The starting design is a 123-residue nanobody that sits against acyl carrier protein with all three of its CDR loops and a little of its framework.

Target sequence: MNHEDARKAAQAAIRQVAPEVEPEDLEGSARLRQDLELDSLDFLRLVETIARSTGVEIPERDYPAVATVRGLITYLADHG

Starting nanobody: QVQLVESGGGMVQPGGSLRLSCAASGFTLSSYTMHWVRRAPGKGPEWVSTISRRRGSIYYADSVKGRFTISRDNAKNTLYLQMNSLKPEDTALYYCAKEGDNEYFTGFGDHYWGQGTQVTVSS

Predicted structure:
Amino acid sequence: MNHEDARKAAQAAIRQVAPEVEPEDLEGSARLRQDLELDSLDFLRLVETIARSTGVEIPERDYPAVATVRGLITYLADHG
Amino acid sequence: QVQLVESGGGMVQPGGSLRLSCAASGFTLSSYTMHWVRRAPGKGPEWVSTISRRRGSIYYADSVKGRFTISRDNAKNTLYLQMNSLKPEDTALYYCAKEGDNEYFTGFGDHYWGQGTQVTVSS
């Protein structure tokens, strides 16, 4: 999918899992664990939400690539 | 240094109750997401419950919802699991786990674990 659609899908999924995250907190450099404070359970729900909404599956071996908002967007753009 | 010590396990009949404790040292328990995980004989680890650092959100596996309650006492730096209406399938070694701090998620691979406390539910 194009980058804008990937960005929208990634941001929507993050906010679904963590509704307290504001849009201004979703800068590309924001780290999912450290800055957005997602825990391991939140992250698994994020991966499930993305699979359901976009059809893109993120295998465990690819988790290093999706540590930030930008990483997640890029991954969706490349695989979607 | 991070240490987690579980206690409160034992033998109980079906329908009984136990309260597990996890005494934490080397970190402030309320500053981290904490989990309960159990390992039944011959099986891999099964997630049971989480109390999230983020706004104190609490989650349970479907198999324990309505029967188990996770809580913490910040003054004692201790995590609890109140287990009611216990069933034979709850028999397991129960661990508390501190959320890991890797830059990226690894499932539960980077978490700190205690030694566990045995819960046995049998007639």
């Amino acid at each position: 999918m194009n980058h804008e659609d990937a960005r929208k899908a990634a941001q929507a999924a993050i906010r679904q899992v963590a509704p307290e995250v504001e849009p201004e907190d979703l800068e590309g450099s924001a780290r999912l664990r450290q800055d957005l404070e997602l825990d391991s359970l939140d992250f698994l729900r994020l991966v499930e939400t993305i699979a359901r909404s976009t059809g893109v599956e993120i295998p465990e071996r690819d988790y290093p690539a999706v540590a930030t908002v930008r990483g997640l967007i890029t991954y969706l753009a490349d695989h979607g | 240094q991070v240490q987690l010590v579980e206690s409160g396990g034992g033998m109980v009949q079906p329908g009984g109750s136990l309260r597990l404790s996890c005494a934490a040292s080397g970190f402030t328990l309320s500053s981290y997401t904490m989990h309960w995980v159990r390992r039944a004989p011959g099986k891999g680890p099964e997630w049971v419950s989480t109390i999230s650092r983020r706004r104190g959100s609490i989650y349970y596996a479907d198999s324990v919802k309505g029967r188990f309650t996770i809580s913490r006492d910040n003054a004692k730096n201790t995590l609890y699991l109140q287990m009611n209406s216990l069933k034979p399938e709850d028999t397991a070694l129960y661990y508390c786990a501190k959320e890991g701090d890797n830059e990226y998620f690894t499932g539960f691979g980077d978490h700190y674990w205690g030694q566990g406390t045995q819960v046995t539910v049998s007639s």

All structures and outcomes here come from computation, not experiment. Residues are numbered sequentially along each chain, without an antibody numbering scheme.

The site centres on the target's Asp39, Ser40 and Leu41. The binder's Thr33 and Ser52 hydrogen-bond to Asp39, while its Trp47, Thr50 and Tyr59 gather around Leu41. Arginines in CDR2 face the target's Glu20, Glu37 and Asp42. In CDR3, Glu99 and Asp110 pair with target Arg33, and Phe105 nestles among the target's Leu32, Leu38 and Phe43. Each candidate is compared with the parent sequence, meaning the best design so far.

## Candidate 1: R54Y/D101A/G107N

Predicted affinity falls steeply with R54Y/D101A/G107N. Tyrosine cannot replace the salt bridges from CDR2's Arg54 to target Glu20 and Asp42. That is a plausible cost, but no reliable pose emerges, and the two CDR3 mutations may contribute.

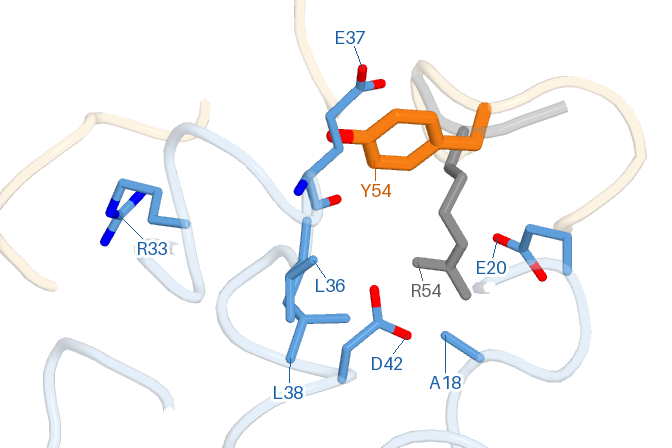
R54Y is overlaid on the parent's pose, with the old side chain gray, the new one orange, and target residues including Glu20 and Asp42 blue. In every panel, a dashed line is a polar contact in that particular model; only those that persist from model to model count as bonds in the text.

## Candidate 2: T106S

T106S leaves computed binding about level. Either side chain at this CDR3 position only grazes target Glu60, and elsewhere the loop trades a backbone hydrogen bond to target Ser40 for one to Gln34.

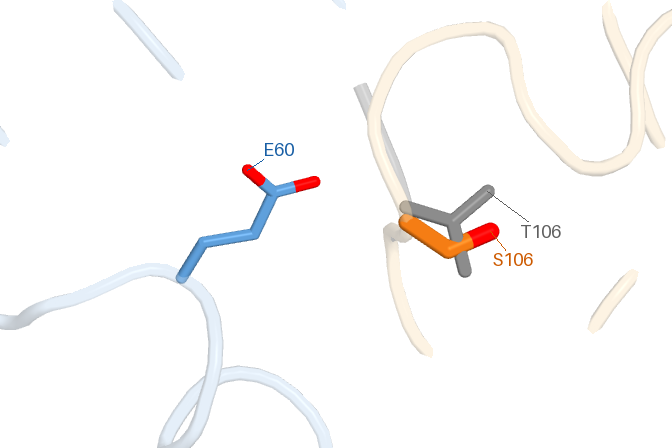
T106S is shown beside target Glu60.

## Candidate 3: R55K

With R55K, predicted affinity hardly moves. Arg55 in CDR2 rests against target Glu20, whereas lysine finds no lasting partner, which suggests that this contact is dispensable.

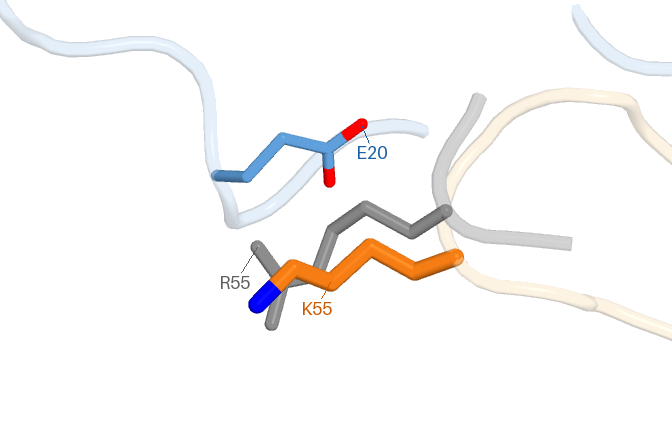
R55K is shown with target Glu20.

## Candidate 4: E99I/Y104W/T106R

The CDR3 mutant E99I/Y104W/T106R is predicted to bind far worse. Isoleucine can reproduce neither Glu99's salt bridge to target Arg33 nor its hydrogen bonds to Ser40, and tryptophan enlarges a ring that lay against target Tyr63 and Pro64. The complex cannot be placed with confidence, and the mutations' effects cannot be separated.

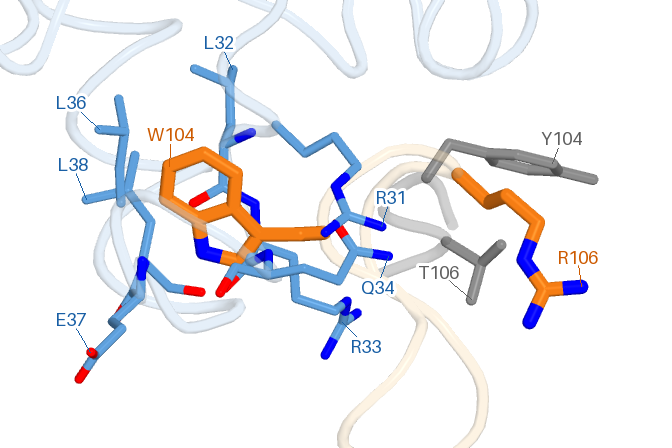
Y104W and T106R are overlaid on the parent's pose, with target residues including Leu32, Arg33 and Gln34.

## Candidate 5: S52R

S52R weakens the modelled interaction. The small CDR2 serine hydrogen-bonds to target Asp39. Although arginine complements that acid in charge, it yields no dependable pose, perhaps because it is too long for the space.

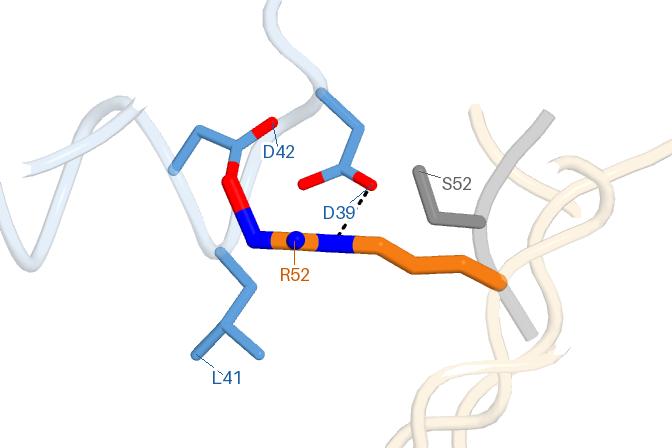
S52R is shown with target Asp39, Leu41 and Asp42.

## Candidate 6: G107A

G107A is predicted to bind about as well as the parent sequence. The backbone at this CDR3 position hydrogen-bonds to target Glu60 in place of Ser40, so the loop appears to accommodate a methyl group by changing partners.

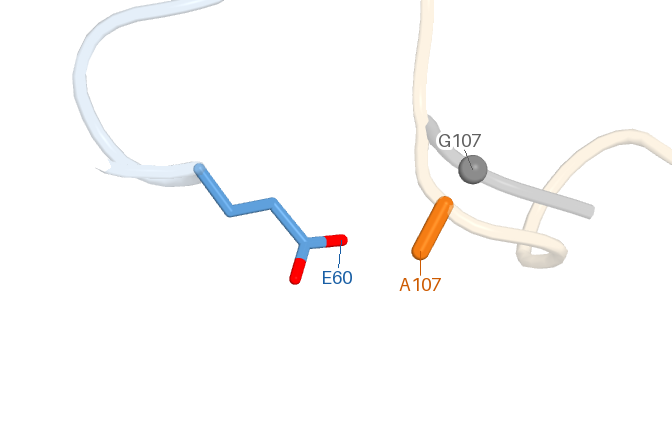
G107A is shown beside target Glu60.

## Candidate 7: S52R/R55K/G100I

S52R/R55K/G100I is less likely to bind, by the model. It removes the Ser52 hydroxyl that bonds to target Asp39 and adds bulk at CDR3's Gly100, whose backbone bonds to target Arg33. The pose is uncertain, and since S52R is unfavorable alone, G100I need not be at fault.

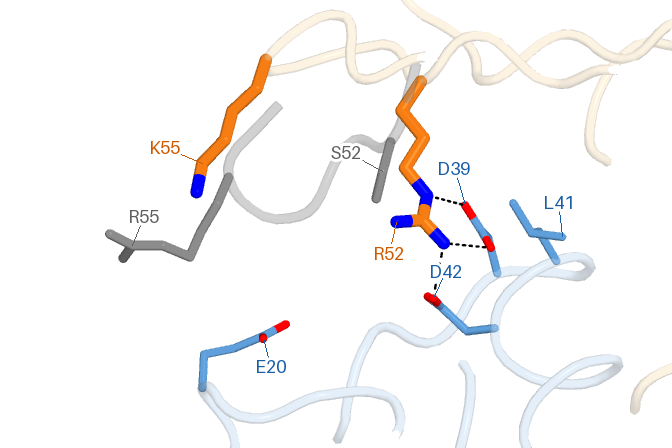
S52R and R55K are shown with target Glu20, Asp39, Leu41 and Asp42.

## Candidate 8: D110P

Computed binding goes down with D110P. Proline removes a CDR3 salt bridge to target Arg33 and restricts the backbone. Either could matter, and there is no trustworthy pose to distinguish them.

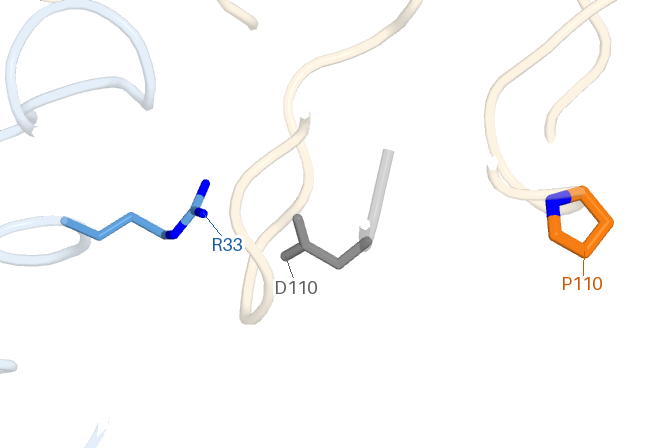
D110P is overlaid on the parent's pose beside target Arg33.

## Candidate 9: R54I/D101Y/E103Q

The modelled interaction gets much weaker with R54I/D101Y/E103Q, and no clear pose remains. The binder's Asp101 and Glu103 only skim the target in the parent sequence, so suspicion falls on losing Arg54's salt bridges, although that mutation is not tested alone.

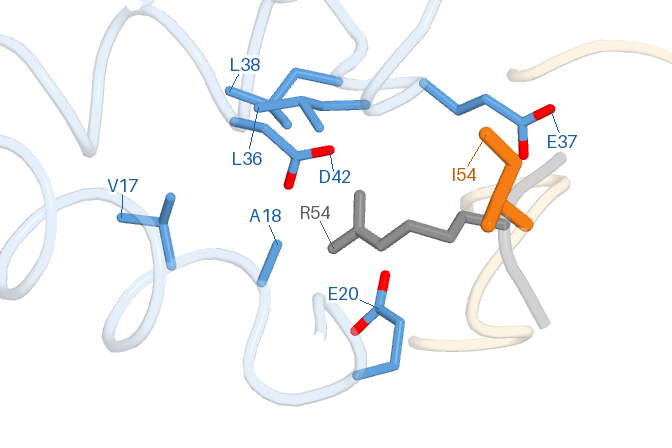
R54I is shown with target residues including Ala18, Glu20 and Asp42.

## Candidate 10: H111F

Predicted affinity rises with H111F. Histidine, late in CDR3, scarcely reaches target Ser40, while phenylalanine lies against it. The larger, less polar ring probably covers this spot better, even though binder Gly107 loses its backbone bond to the same serine. H111F enters the parent sequence.

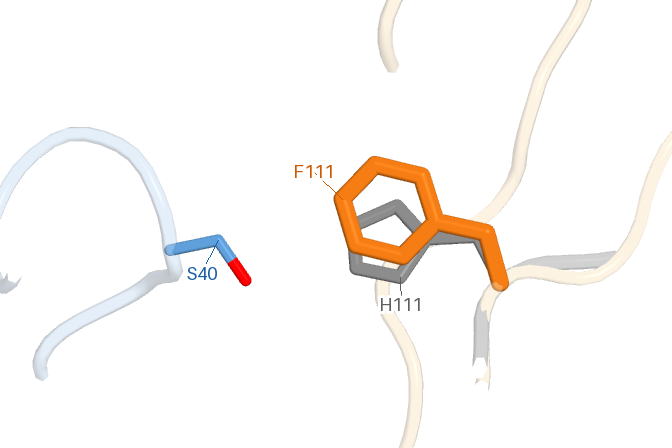
H111F is shown beside target Ser40.

## Candidate 11: R54K/F105I/F111Y

By the model, R54K/F105I/F111Y is far less likely to bind. Lysine keeps Arg54's charge but not its forked hydrogen-bonding group, isoleucine replaces the ring lodged among target Leu32, Leu38 and Phe43, and tyrosine adds a hydroxyl to the ring beside target Ser40. With the pose unresolved, any of these could be responsible.

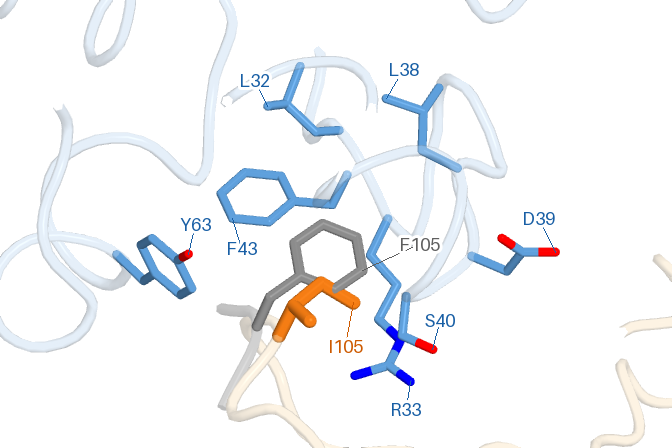
F105I is shown among target residues including Leu32, Leu38 and Phe43.

## Candidate 12: F111L

F111L is predicted to bind worse. Leucine only brushes target Ser40, and the binder's Thr33 and Ser52 lose their hydrogen bonds to Asp39, despite extra packing by framework Trp47. Taken with the histidine comparison, this suggests that position 111 benefits from a large, nonpolar ring.

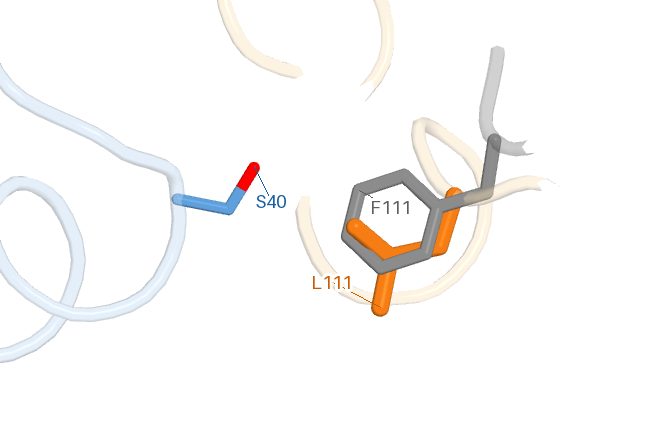
F111L is shown with target Ser40.

## Candidate 13: T33S

Computed binding goes up with T33S, which joins the parent sequence. This CDR1 residue sheds a methyl group but keeps its hydrogen bond and packing with target Asp39. The contacts do not explain the gain: binder Ser52 loses its bond to Asp39, and binder Glu99 brings a like charge near that acid.

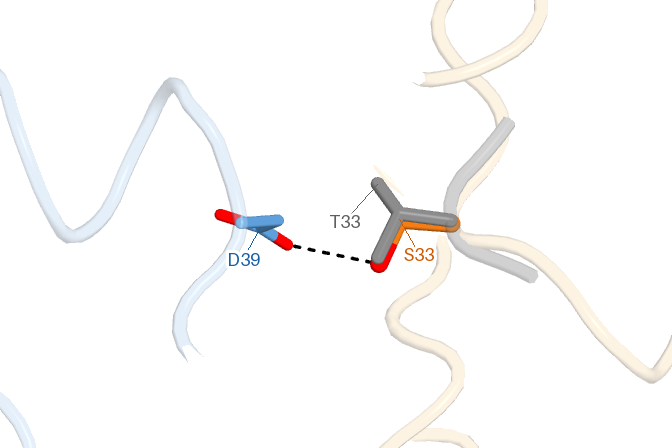
T33S is shown beside target Asp39.

## Candidate 14: F105Y

F105Y makes little difference to predicted affinity. Tyrosine keeps most of the CDR3 ring's packing and adds hydrogen bonds to the backbone of target Arg33 and Leu38. These may only repay the cost of stripping water from its hydroxyl. Phe105 stays.

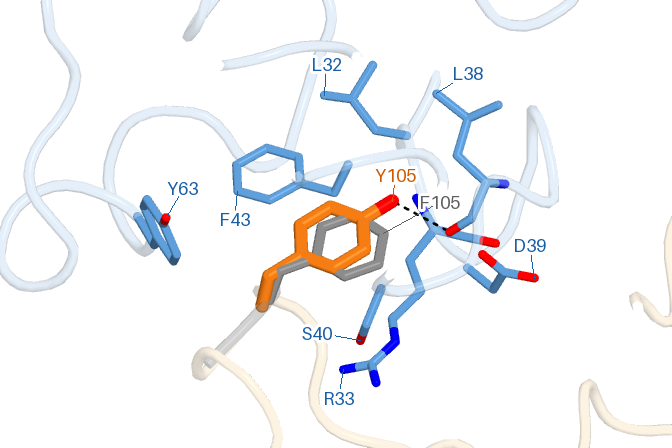
F105Y is shown among target residues including Arg33, Leu38 and Phe43.

## Candidate 15: T106S

On the present parent sequence, T106S lowers computed binding. Threonine lightly touches target Glu60 and Tyr63, while serine holds no steady contact. Such faint contacts explain little, but the contrast with candidate 2 suggests that the surrounding sequence matters.

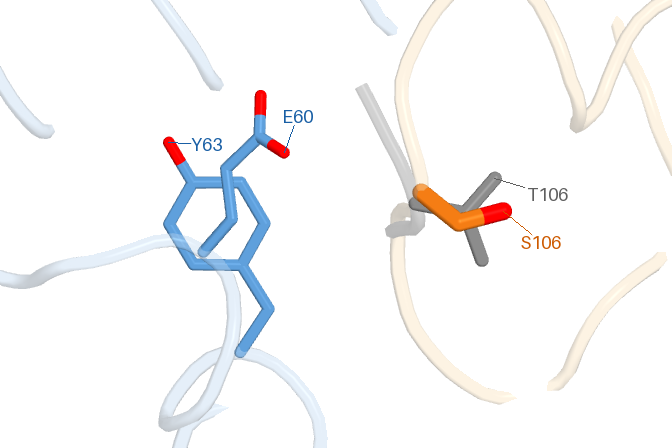
T106S is shown with target Glu60 and Tyr63.

## Candidate 16: G107E

G107E makes the modelled interaction far weaker. Where glycine merely skirts the surface, glutamate presses against target Glu60. Repulsion between the two acids probably outweighs a new backbone hydrogen bond, since alanine makes that bond without penalty in candidate 6.

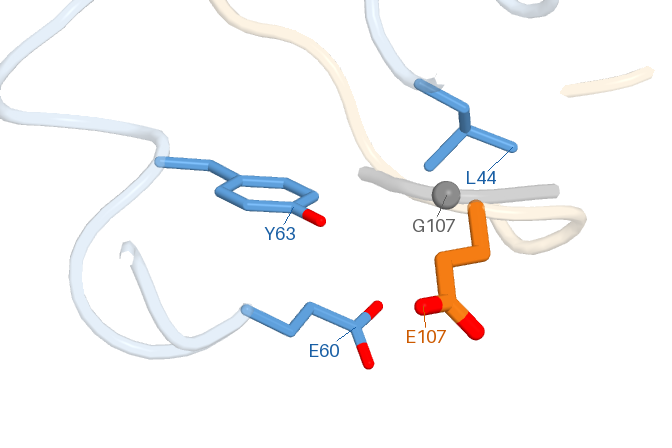
G107E is shown with target Leu44, Glu60 and Tyr63.

## Candidate 17: G107P

Predicted affinity holds steady with G107P. Proline's uncharged ring settles against target Leu44 and Tyr63, a closer fit than glycine offers, but this brings no clear advantage and the parent sequence is kept.

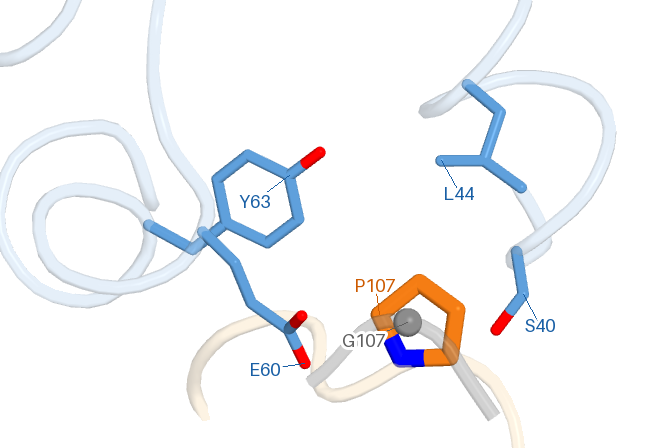
G107P is shown with target Ser40, Leu44, Glu60 and Tyr63.

## Candidate 18: R55Q

The model finds R55Q about as likely to bind as the parent sequence. Arg55 has no stable contact in this background, and glutamine only grazes target Glu20, again suggesting a peripheral position.

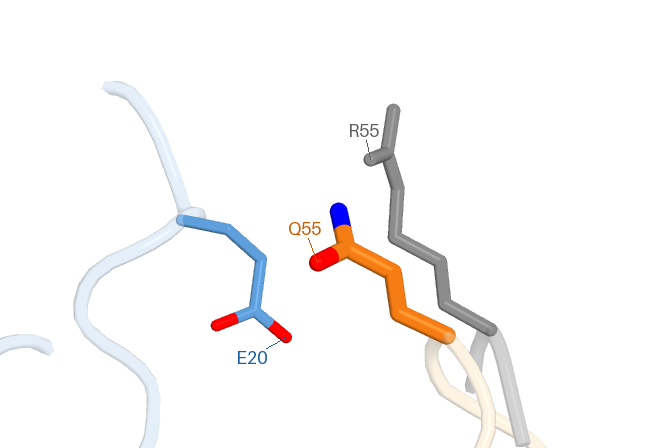
R55Q is shown beside target Glu20.

## Candidate 19: T106S/G107P/G109E

T106S/G107P/G109E is predicted to bind better and becomes the parent sequence. In CDR3, Pro107 lies against target Ser40, Leu44 and Tyr63, and Ser106 brushes target Arg33. Glu109, replacing a glycine with no steady contact, approaches the like-charged target Glu60.

On the same parent, T106S alone is unfavorable and G107P alone is neutral. The gain may therefore come from G109E or from the mutations shaping the loop together, and the contacts do not settle which.

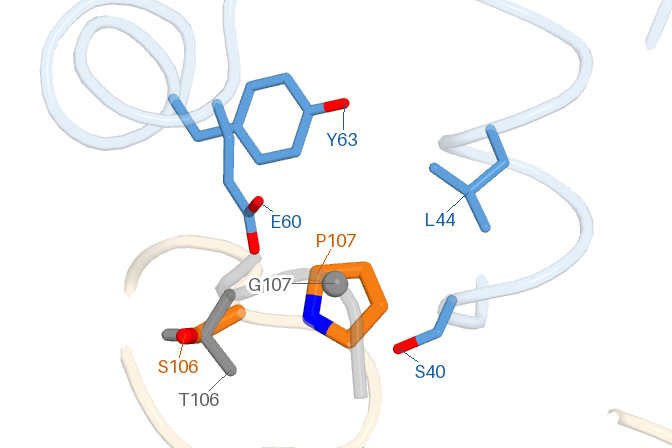
G107P and T106S are shown with target Ser40, Leu44, Glu60 and Tyr63.

## The resulting design and the target's preferences

The best design overall carries T33S/T106S/G107P/G109E/H111F. Its interface is modelled with confidence, and it is predicted to bind far better than the starting design.

Final nanobody: QVQLVESGGGMVQPGGSLRLSCAASGFTLSSYSMHWVRRAPGKGPEWVSTISRRRGSIYYADSVKGRFTISRDNAKNTLYLQMNSLKPEDTALYYCAKEGDNEYFSPFEDFYWGQGTQVTVSS

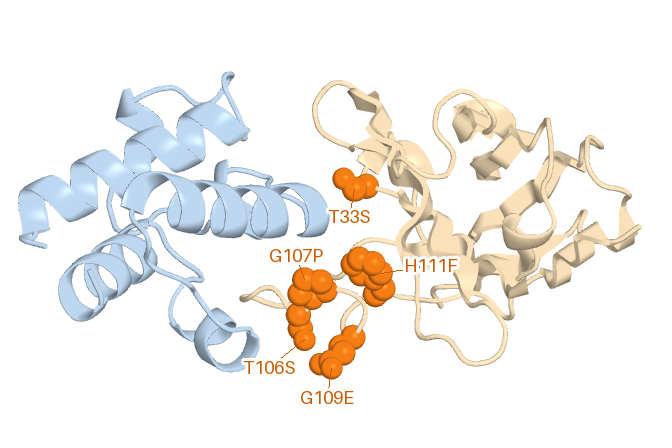
The final complex is shown with the target pale blue, the binder pale orange, and side chains that differ from the start as orange spheres.

The predictions favor a binder that matches the target's charges: arginine at 54 for target Glu20 and Asp42, and acids at 99 and 110 for target Arg33. Of these binder residues, only Asp110 is tested alone. At the centre, they favor small hydroxyl side chains at binder positions 33 and 52, near target Asp39, with serine preferred to threonine at 33.

For packing, they favor phenylalanine at 111 over target Ser40, and phenylalanine or tyrosine at 105 against target Leu32, Leu38 and Phe43. The binder's Trp47, Thr50 and Tyr59 cover target Leu41 in both the starting and final designs, though they are never varied. Proline at 107 suits target Leu44 and Tyr63, but a predicted gain appears only alongside Ser106 and Glu109. Position 55 tolerates lysine or glutamine.

The changes to avoid, by the model, are arginine at 52, glutamate at 107, proline at 110, leucine at 111 and serine at 106 on its own. Every combination that replaces Arg54 or Glu99 is also predicted to bind far worse.